# Nanobody mutants against an orphan protein from Pseudoalteromonas tunicata

The target is an orphan protein from Pseudoalteromonas tunicata.

Target sequence: MIYFGEKSMVTLIITNFTTGKKSRSTLNKTFEKAEAVIKRRLDKLAQNNNRFDAVVYGDGQQIGFTESDF

Starting nanobody (both chains numbered sequentially): QVQLVESGGGLVQAGGSLRLSCAASGFISGIFDMAWYRQAPGKEREWVAAINYVLKVTRYADSVKGRFTISRDNAKNTVYLQMNSLKPEDTAVYYCNVDVLRGGGYLYDYWGQGTQVTVSA

This is the structural model for those sequences.
């Protein structure tokens, strides 16, 4: 069987240090489309003075963000 | 299968120190983050400290900054929590949480069973 990476699916993990909550969500999108949605969401968190680490994994990509990136 | 084992808890007087360990074992392709949480009786579990392997940063809850230090043993899949200047309000069961990459390309989160820390006045 040929290994078959998760196409058009991206996992977002947010550890919010201001609220103390961790969340995990899956977006059924290409990385490019998911990244745009994720950045908009994280920008809102940063504008509301949340401190966080976010990791985006899937569709052949791995990238992280913090509140300082917004 | 991944297993997390916490150790290092115990009874200590206020002002004392303890060092917690969390060792991850099993089939792990990579670790994305590890964190310590704690839960006191009748309270919700709260985040304490985190180390993010992707971002290469550490973070601390305000209540523990300057007293607790999270660190990693690069030769092992082990994370430590050095707890200094302990206070009675630090009394809780401490849990290790990890997000790992396994075969097949999926991220999984795992929780340890916890280790009790009791700080007497």
């Amino acid at each position: 069987m040929i290994y078959f990476g998760e196409k058009s699916m991206v996992t977002l993990i947010i550890t919010n240090f201001t609220t103390g909550k961790k969340s995990r969500s899956t977006l059924n999108k290409t990385f490019e489309k998911a990244e745009a949605v994720i950045k908009r969401r994280l920008d809102k968190l940063a504008q509301n003075n949340n401190r966080f680490d976010a990791v985006v994994y899937g569709d052949g990509q791995q990238i992280g963000f913090t509140e300082s990136d917004f | 299968q991944v297993q997390l084992v916490e150790s290092g808890g115990g009874l200590v007087q206020a002002g004392g120190s303890l060092r917690l360990s969390c060792a991850a074992s099993g089939f792990i392709s990579g670790i994305f983050d590890m964190a310590w949480y704690r839960q006191a009786p009748g309270k919700e579990r709260e985040w304490v400290a985190a180390i993010n392997y992707v971002l290469k940063v550490t973070r601390y809850a305000d209540s523990v900054k300057g007293r607790f230090t999270i660190s990693r043993d690069n030769a092992k899949n082990t994370v430590y929590l050095q707890m200094n200047s302990l206070k009675p309000e630090d009394t809780a069961v401490y849990y290790c949480n990890v997000d790992v990459l396994r075969g097949g390309g999926y991220l999984y989160d795992y929780w340890g069973q916890g280790t009790q820390v009791t700080v007497s006045a």

All structures and binding outcomes here are computed, and none has been checked by experiment.

## 1. D33S

The binder's Asp33, in CDR1, forms a salt bridge with target Lys22. With serine there, the nanobody is a better predicted binder and becomes the incumbent. Ser33 has no stable contact, but the pose shifts, bringing binder Phe32 against target Ile13 and binder Leu55 against target Val55 while other contacts lapse. The new seating may be worth more than the salt bridge.

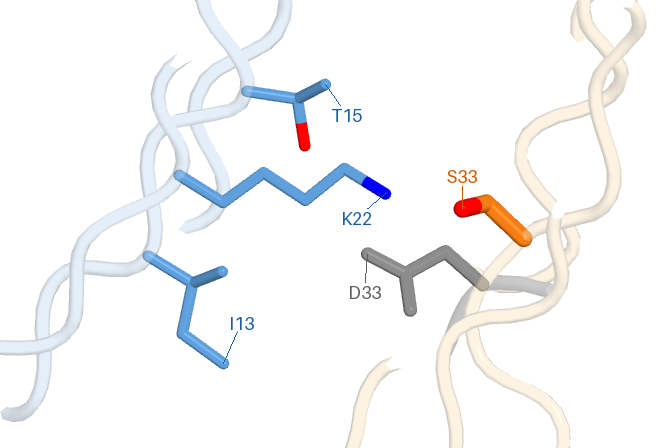
D33S near target Ile13, Thr15 and Lys22, with the old side chain gray, the new one orange and target residues blue. Dashes in these pictures mark polar contacts in a single prediction; the text goes by what most predictions agree on, which may be fewer bonds.

## 2. N52D

In CDR2, Asn52 only grazes target Asp53 and Val55. This mutant is a far poorer predicted binder. Asp52 presses against the target's Asp53, and binder Leu55 loses target Val55. Repulsion between the neighboring carboxylates is the likely cause.

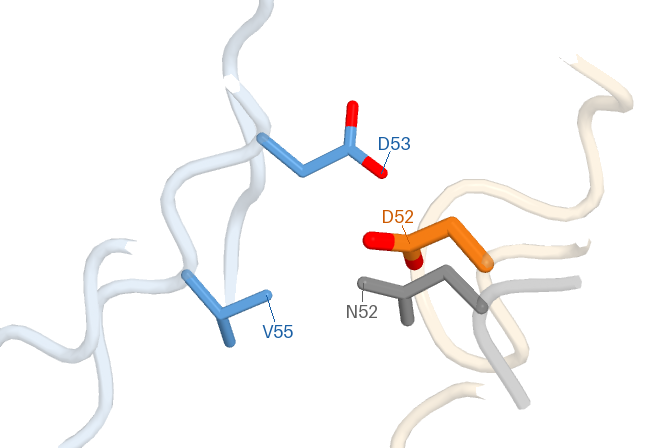
N52D beside target Asp53 and Val55.

## 3. N52I/L55K/L101W

Besides Asn52, this replaces Leu55, which rests on target Asp53, Val55 and Gly64, and CDR3's Leu101, which lies against target Tyr57. The result is a much poorer predicted binder. It cannot be placed reliably on the target, so there are no contacts to read and no single change to blame.

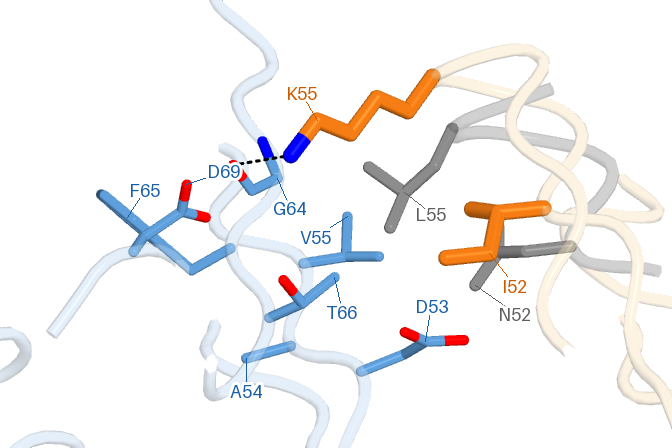
L55K and N52I with target residues including Asp53, Val55 and Gly64.

## 4. L55D/D99Q

Leu55 is replaced again, along with CDR3's Asp99, which is salt-bridged to target Lys22. Again the nanobody is a far poorer predicted binder, and no dependable pose emerges. An aspartate near target Asp53 could repel it, and glutamine cannot keep the ion pair, so either change may contribute.

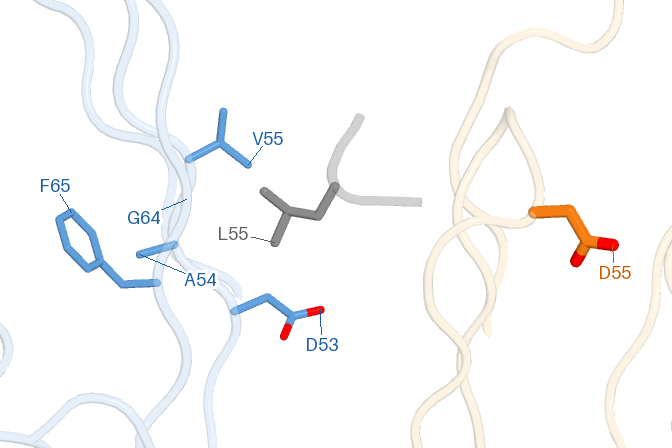
L55D laid onto the incumbent's pose, near target Asp53, Val55 and Gly64.

## 5. R59G

Arg59, in CDR2, makes salt bridges to target Asp53 and Glu67, hydrogen-bonds to the Phe52 backbone and touches Thr66, though it also sits near the target's positive Arg51. Glycine gives a far poorer predicted binder, with no trustworthy pose. This lone change suggests that the arginine anchors the nanobody on the acidic patch.

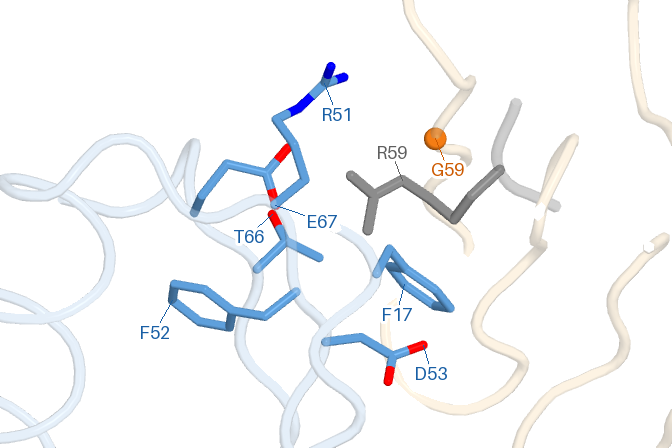
R59G with target Arg51, Phe52, Asp53, Thr66 and Glu67.

## 6. F32H/T58P/G105L

Phe32 lies against target Ile13 and Val55, Thr58 has no lasting contact, and Gly105 hydrogen-bonds through its backbone to target Arg24. Together the changes make a better predicted binder, and all are carried forward.

His32 keeps the old contacts and adds target Tyr57, with a hydrogen bond that phenylalanine cannot make. Leu105 retains the backbone bond and reaches target Met9, while Pro58 makes no contact. Binder Leu55 trades target Val55 for Phe65 and Thr66. The histidine is an appealing explanation, but the credit cannot be divided.

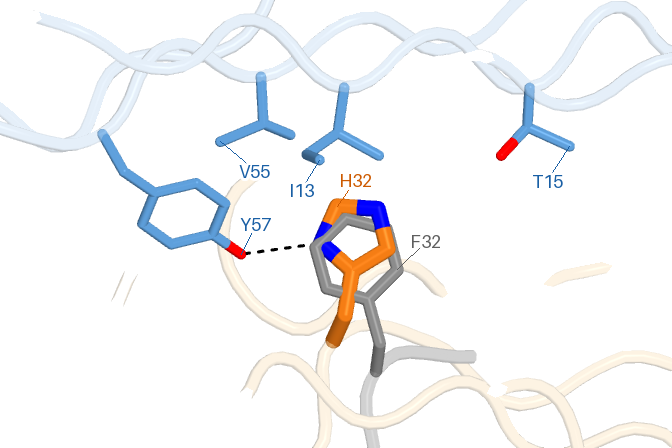
F32H with target Ile13, Thr15, Val55 and Tyr57.

## 7. L105S/Y106F

In CDR3, Leu105 touches target Met9 and bonds to Arg24, which neighboring binder Tyr106 just brushes. The mutant is an about equally good predicted binder, so the incumbent stays. Ser105 loses Met9 but keeps the backbone bond, and Phe106 remains peripheral. Apparently neither the Met9 contact nor the tyrosine hydroxyl matters much.

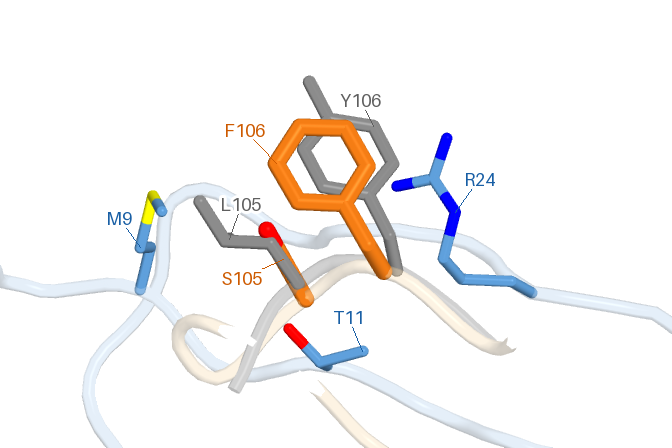
L105S and Y106F near target Met9, Thr11 and Arg24.

## 8. V54I/D99S/Y106N

CDR2's Val54 nestles against target Val55, Tyr57, Gln62 and Ile63, Asp99 pairs with target Lys22, and Tyr106 skims target Arg24. Predicted binding is essentially unchanged, and nothing is kept. Ile54 fills the same site, Ser99 hydrogen-bonds to Lys22, and Asn106 stays marginal. A neutral polar partner may suffice for that lysine, although new contacts from binder Leu105 to target Thr11 and Tyr57 could be compensating.

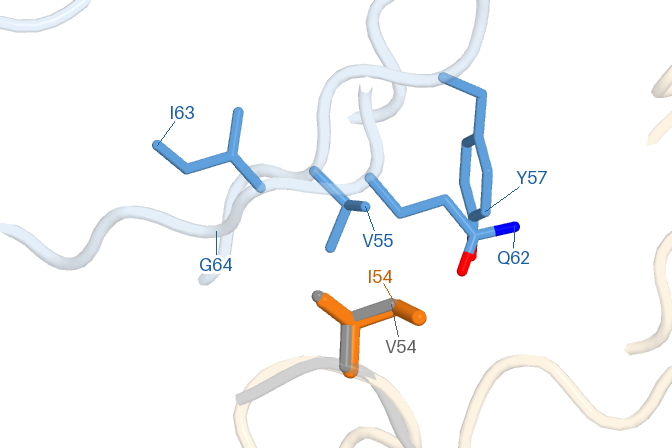
V54I with target Val55, Tyr57, Gln62 and Ile63.

## 9. L55E/L105W

Leu55 now covers target Asp53, Gly64, Phe65 and Thr66, while Leu105 meets target Met9 and Arg24. This pair yields a poorer predicted binder. Trp105 preserves its position's contacts. Glu55 touches Gly64 and hydrogen-bonds to the Phe65 backbone but loses Asp53 and Thr66. Reduced packing and an acid near Asp53 could explain the drop, though the tryptophan is not cleared.

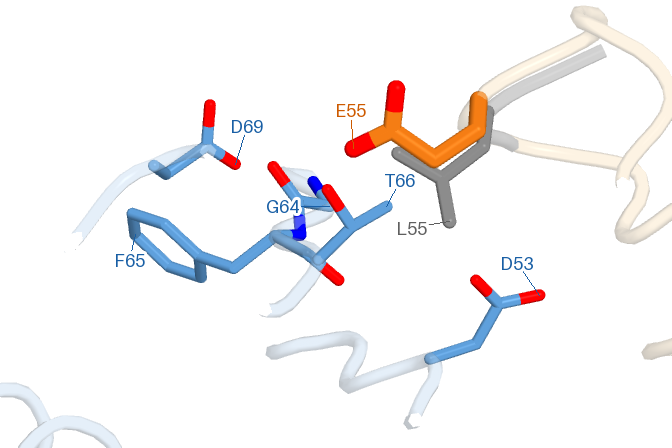
L55E with target Asp53, Gly64, Phe65 and Thr66.

## 10. L55Y/Y106F

Leu55, on that same patch, becomes aromatic, and Tyr106, at the fringe of target Arg24, loses its hydroxyl. What results is a far poorer predicted binder. Tyr55 holds only target Gly64, through packing and a backbone hydrogen bond, and binder Val54 loses target Ile63. Since Y106F was tolerated in mutant 7, the likelier problem is a ring that fits leucine's site badly.

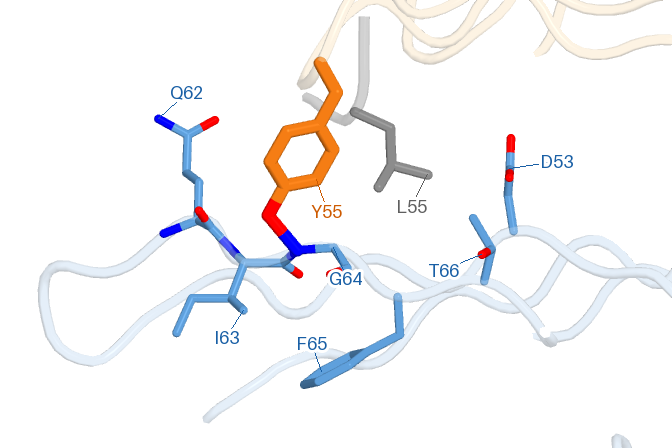
L55Y with target residues including Asp53, Gly64, Phe65 and Thr66.

## 11. H32Y/N97D/L105W

His32 sits on target Ile13, Val55 and Tyr57, hydrogen-bonding to the last. Asn97 hydrogen-bonds to target Lys22, and Leu105 contacts target Met9 and Arg24. The combination is a poorer predicted binder. Asp97 gains a salt bridge to Lys22, but Tyr32 and binder Val54 both lose Tyr57, and Trp105 loses Met9. Those losses plausibly outweigh the new ion pair.

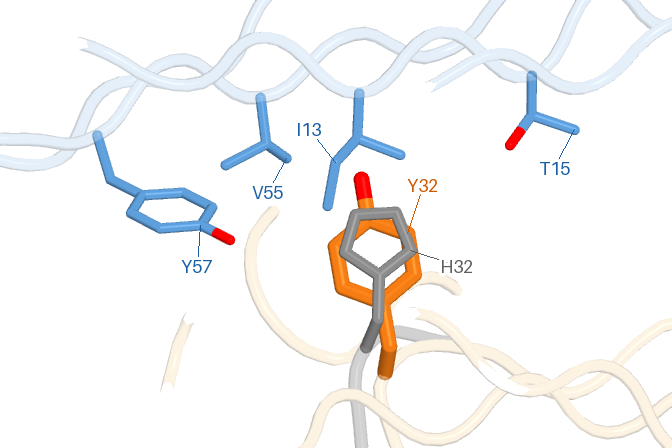
H32Y with target Ile13, Thr15, Val55 and Tyr57.

## 12. V54Q

Val54 occupies the largely nonpolar site made by target Val55, Tyr57, Gln62 and Ile63. Glutamine makes the nanobody a poorer predicted binder. It hydrogen-bonds to Gln62 but gives up Ile63, and binder Leu55 slips off target Thr66. Given that isoleucine was tolerated, the site seems to prefer branched hydrophobic residues.

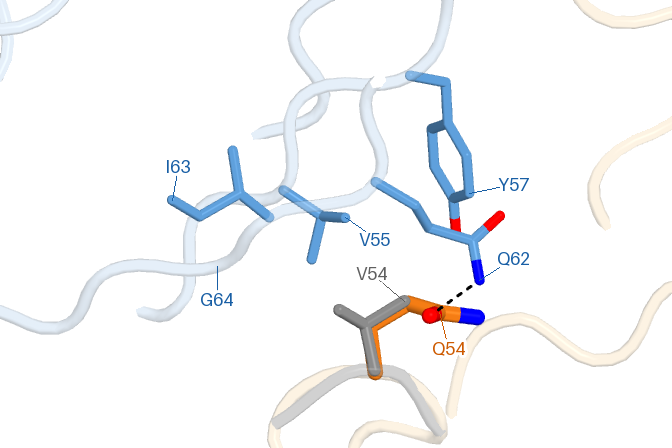
V54Q with target Val55, Tyr57, Gln62 and Ile63.

## 13. R59Y/D99L/D109N

Arg59 bridges target Asp53 and Glu67, Asp99 pairs with target Lys22, and Asp109 only just reaches that lysine. Neutralizing them all produces a much poorer predicted binder, whose placement is too uncertain to interpret. Losing Arg59 could be enough, as in mutant 5, but the other changes may add to it.

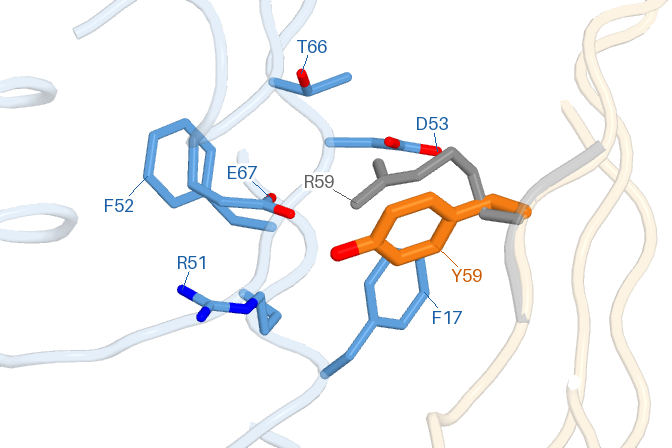
R59Y laid onto the incumbent's pose, near target Phe52, Asp53 and Glu67.

## 14. K56G/V100I

Neither Lys56 in CDR2 nor Val100 in CDR3 has a persistent contact with the target. The mutant is a better predicted binder and takes over as incumbent. Gly56 and Ile100 make no stable contacts either, so the interface does not explain the gain. An effect on loop shape is possible.

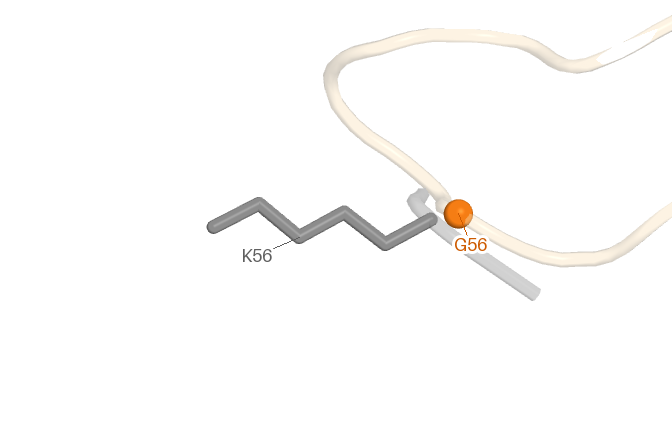
K56G, with no target residue close enough to draw.

## 15. R102G/Y106A

CDR3's Arg102 has no regular partner on the target, and Tyr106 lightly touches target Arg24. Trimming both leaves a poorer predicted binder. Gly102 makes no contact and Ala106 remains marginal. Elsewhere, binder Gly104 switches its backbone bond from target Thr11 to Arg24, and binder Arg59 exchanges target Phe17 for Thr66, hinting at an indirect effect.

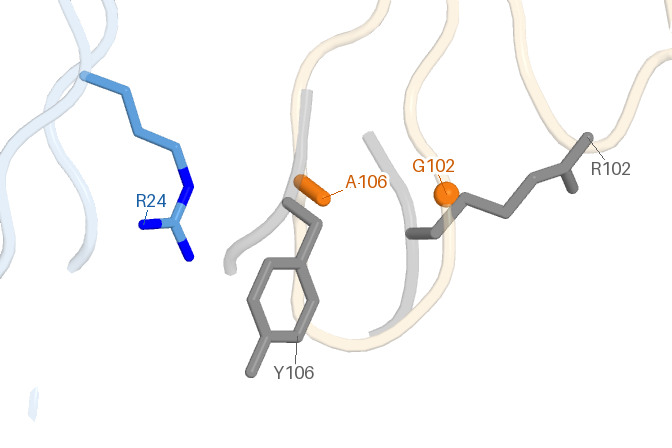
Y106A and R102G with target Arg24.

## 16. L55A/L105S

Leu55 spans target Asp53, Gly64, Phe65 and Thr66, while Leu105 now offers only its backbone bond to target Arg24. This is a far poorer predicted binder. Ser105 keeps that bond, but Ala55 loses its hold on the target entirely. With L105S tolerated in mutant 7, the missing bulk at binder position 55 is the probable cause.

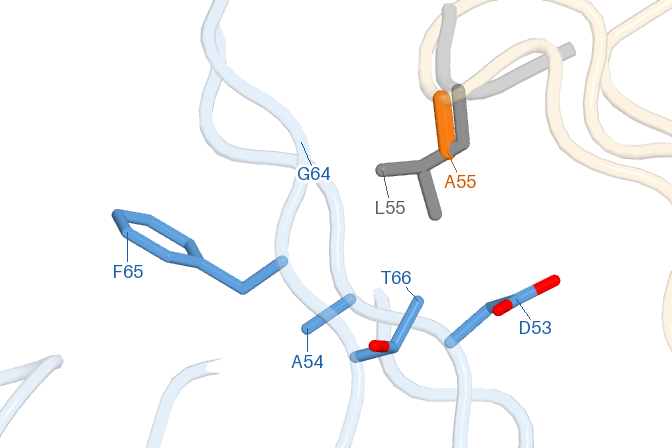
L55A with target Asp53, Gly64, Phe65 and Thr66.

## 17. R102G

Arg102, which has no consistent target contact, is now replaced alone. The nanobody is a poorer predicted binder, so this change could account for mutant 15. Gly102 contacts nothing on the target, and binder Gly104 again loses its bond to target Thr11. Glycine might loosen CDR3, but that bond also vanishes in tolerated mutant 8, so the cause remains uncertain.

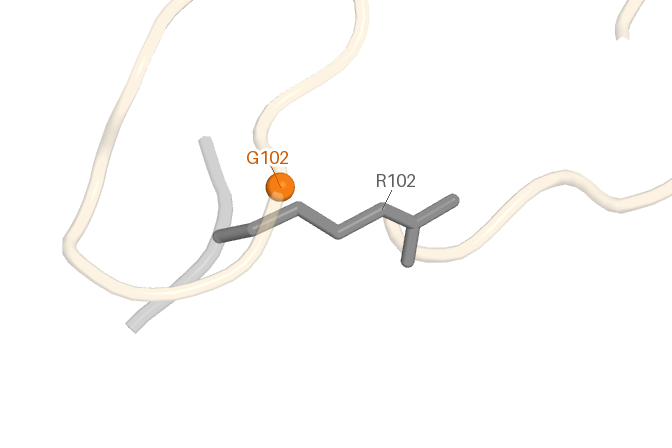
R102G, with no target residue within drawing range.

## 18. V57T/Y106A

Val57, in CDR2, makes no sustained contact, and Tyr106 grazes target Arg24. The mutant and incumbent are comparable predicted binders, so neither change is adopted. Neither Thr57 nor Ala106 engages the target, suggesting that the ring at 106 is dispensable.

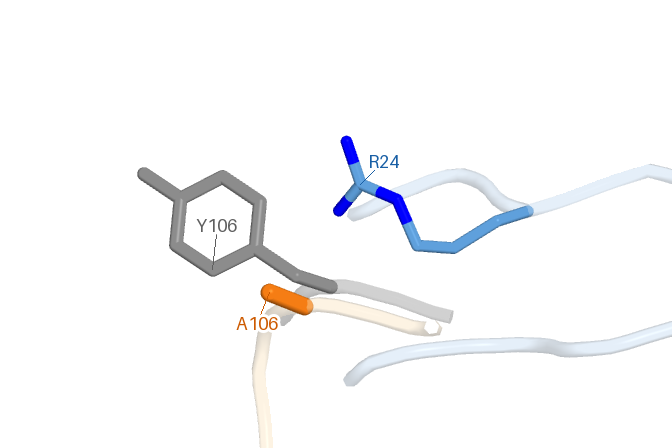
Y106A near target Arg24.

## 19. Y106R

Tyr106, on the edge of target Arg24, takes a positive charge. The predicted binder is neither better nor poorer to any clear degree, and the incumbent stands. Arg106 hardly meets Arg24, probably too little for repulsion to matter.

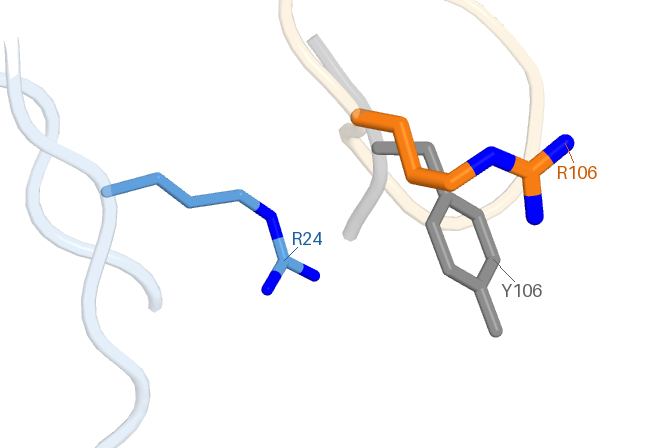
Y106R near target Arg24.

## What the predictions favor

The best design is mutant 14, carrying F32H/D33S/K56G/T58P/V100I/G105L. It is a far better predicted binder than the starting nanobody, with a confidently modelled interface.

Final sequence: QVQLVESGGGLVQAGGSLRLSCAASGFISGIHSMAWYRQAPGKEREWVAAINYVLGVPRYADSVKGRFTISRDNAKNTVYLQMNSLKPEDTAVYYCNVDILRGGLYLYDYWGQGTQVTVSA

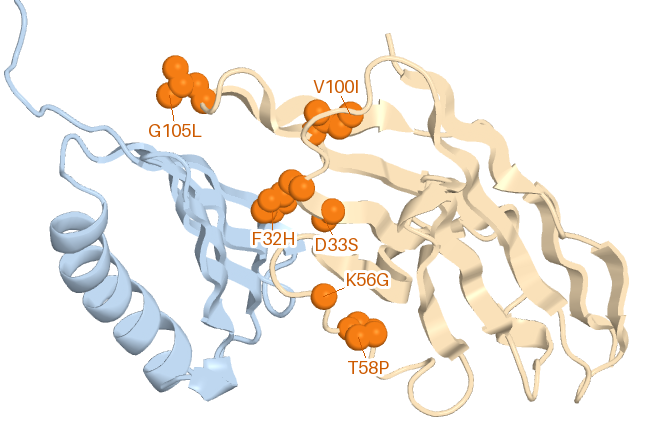
The final complex, with the target pale blue, the binder pale orange and side chains that differ from the start as orange spheres.

The predictions favor a CDR2 with arginine at 59, reaching target Asp53 and Glu67, and leucine at 55, covering target Asp53 and Gly64 through Thr66. Every mutant replacing either fares worse, although Leu55 is never changed alone. Binder position 54 suits valine or isoleucine against target Val55, Tyr57 and Gln62.

In CDR1, the favored design has serine rather than aspartate at 33, and histidine at 32, which packs against target Ile13 and Val55 and hydrogen-bonds to Tyr57. CDR3 supplies polar partners for target Lys22 at 97 and 99, leucines at 101 and 107 for target Tyr57 and Ile13, and backbone bonds from 104 and 105 to target Thr11 and Arg24. Framework Trp47 rests on target Phe17. Binder position 106 appears permissive.

The predictions argue against acids near target Asp53, especially at binder position 52, against tiny, aromatic or charged residues at 55, and against glutamine at 54 or glycine at 102. An extra salt bridge or hydrogen bond is unlikely to help if it costs packing.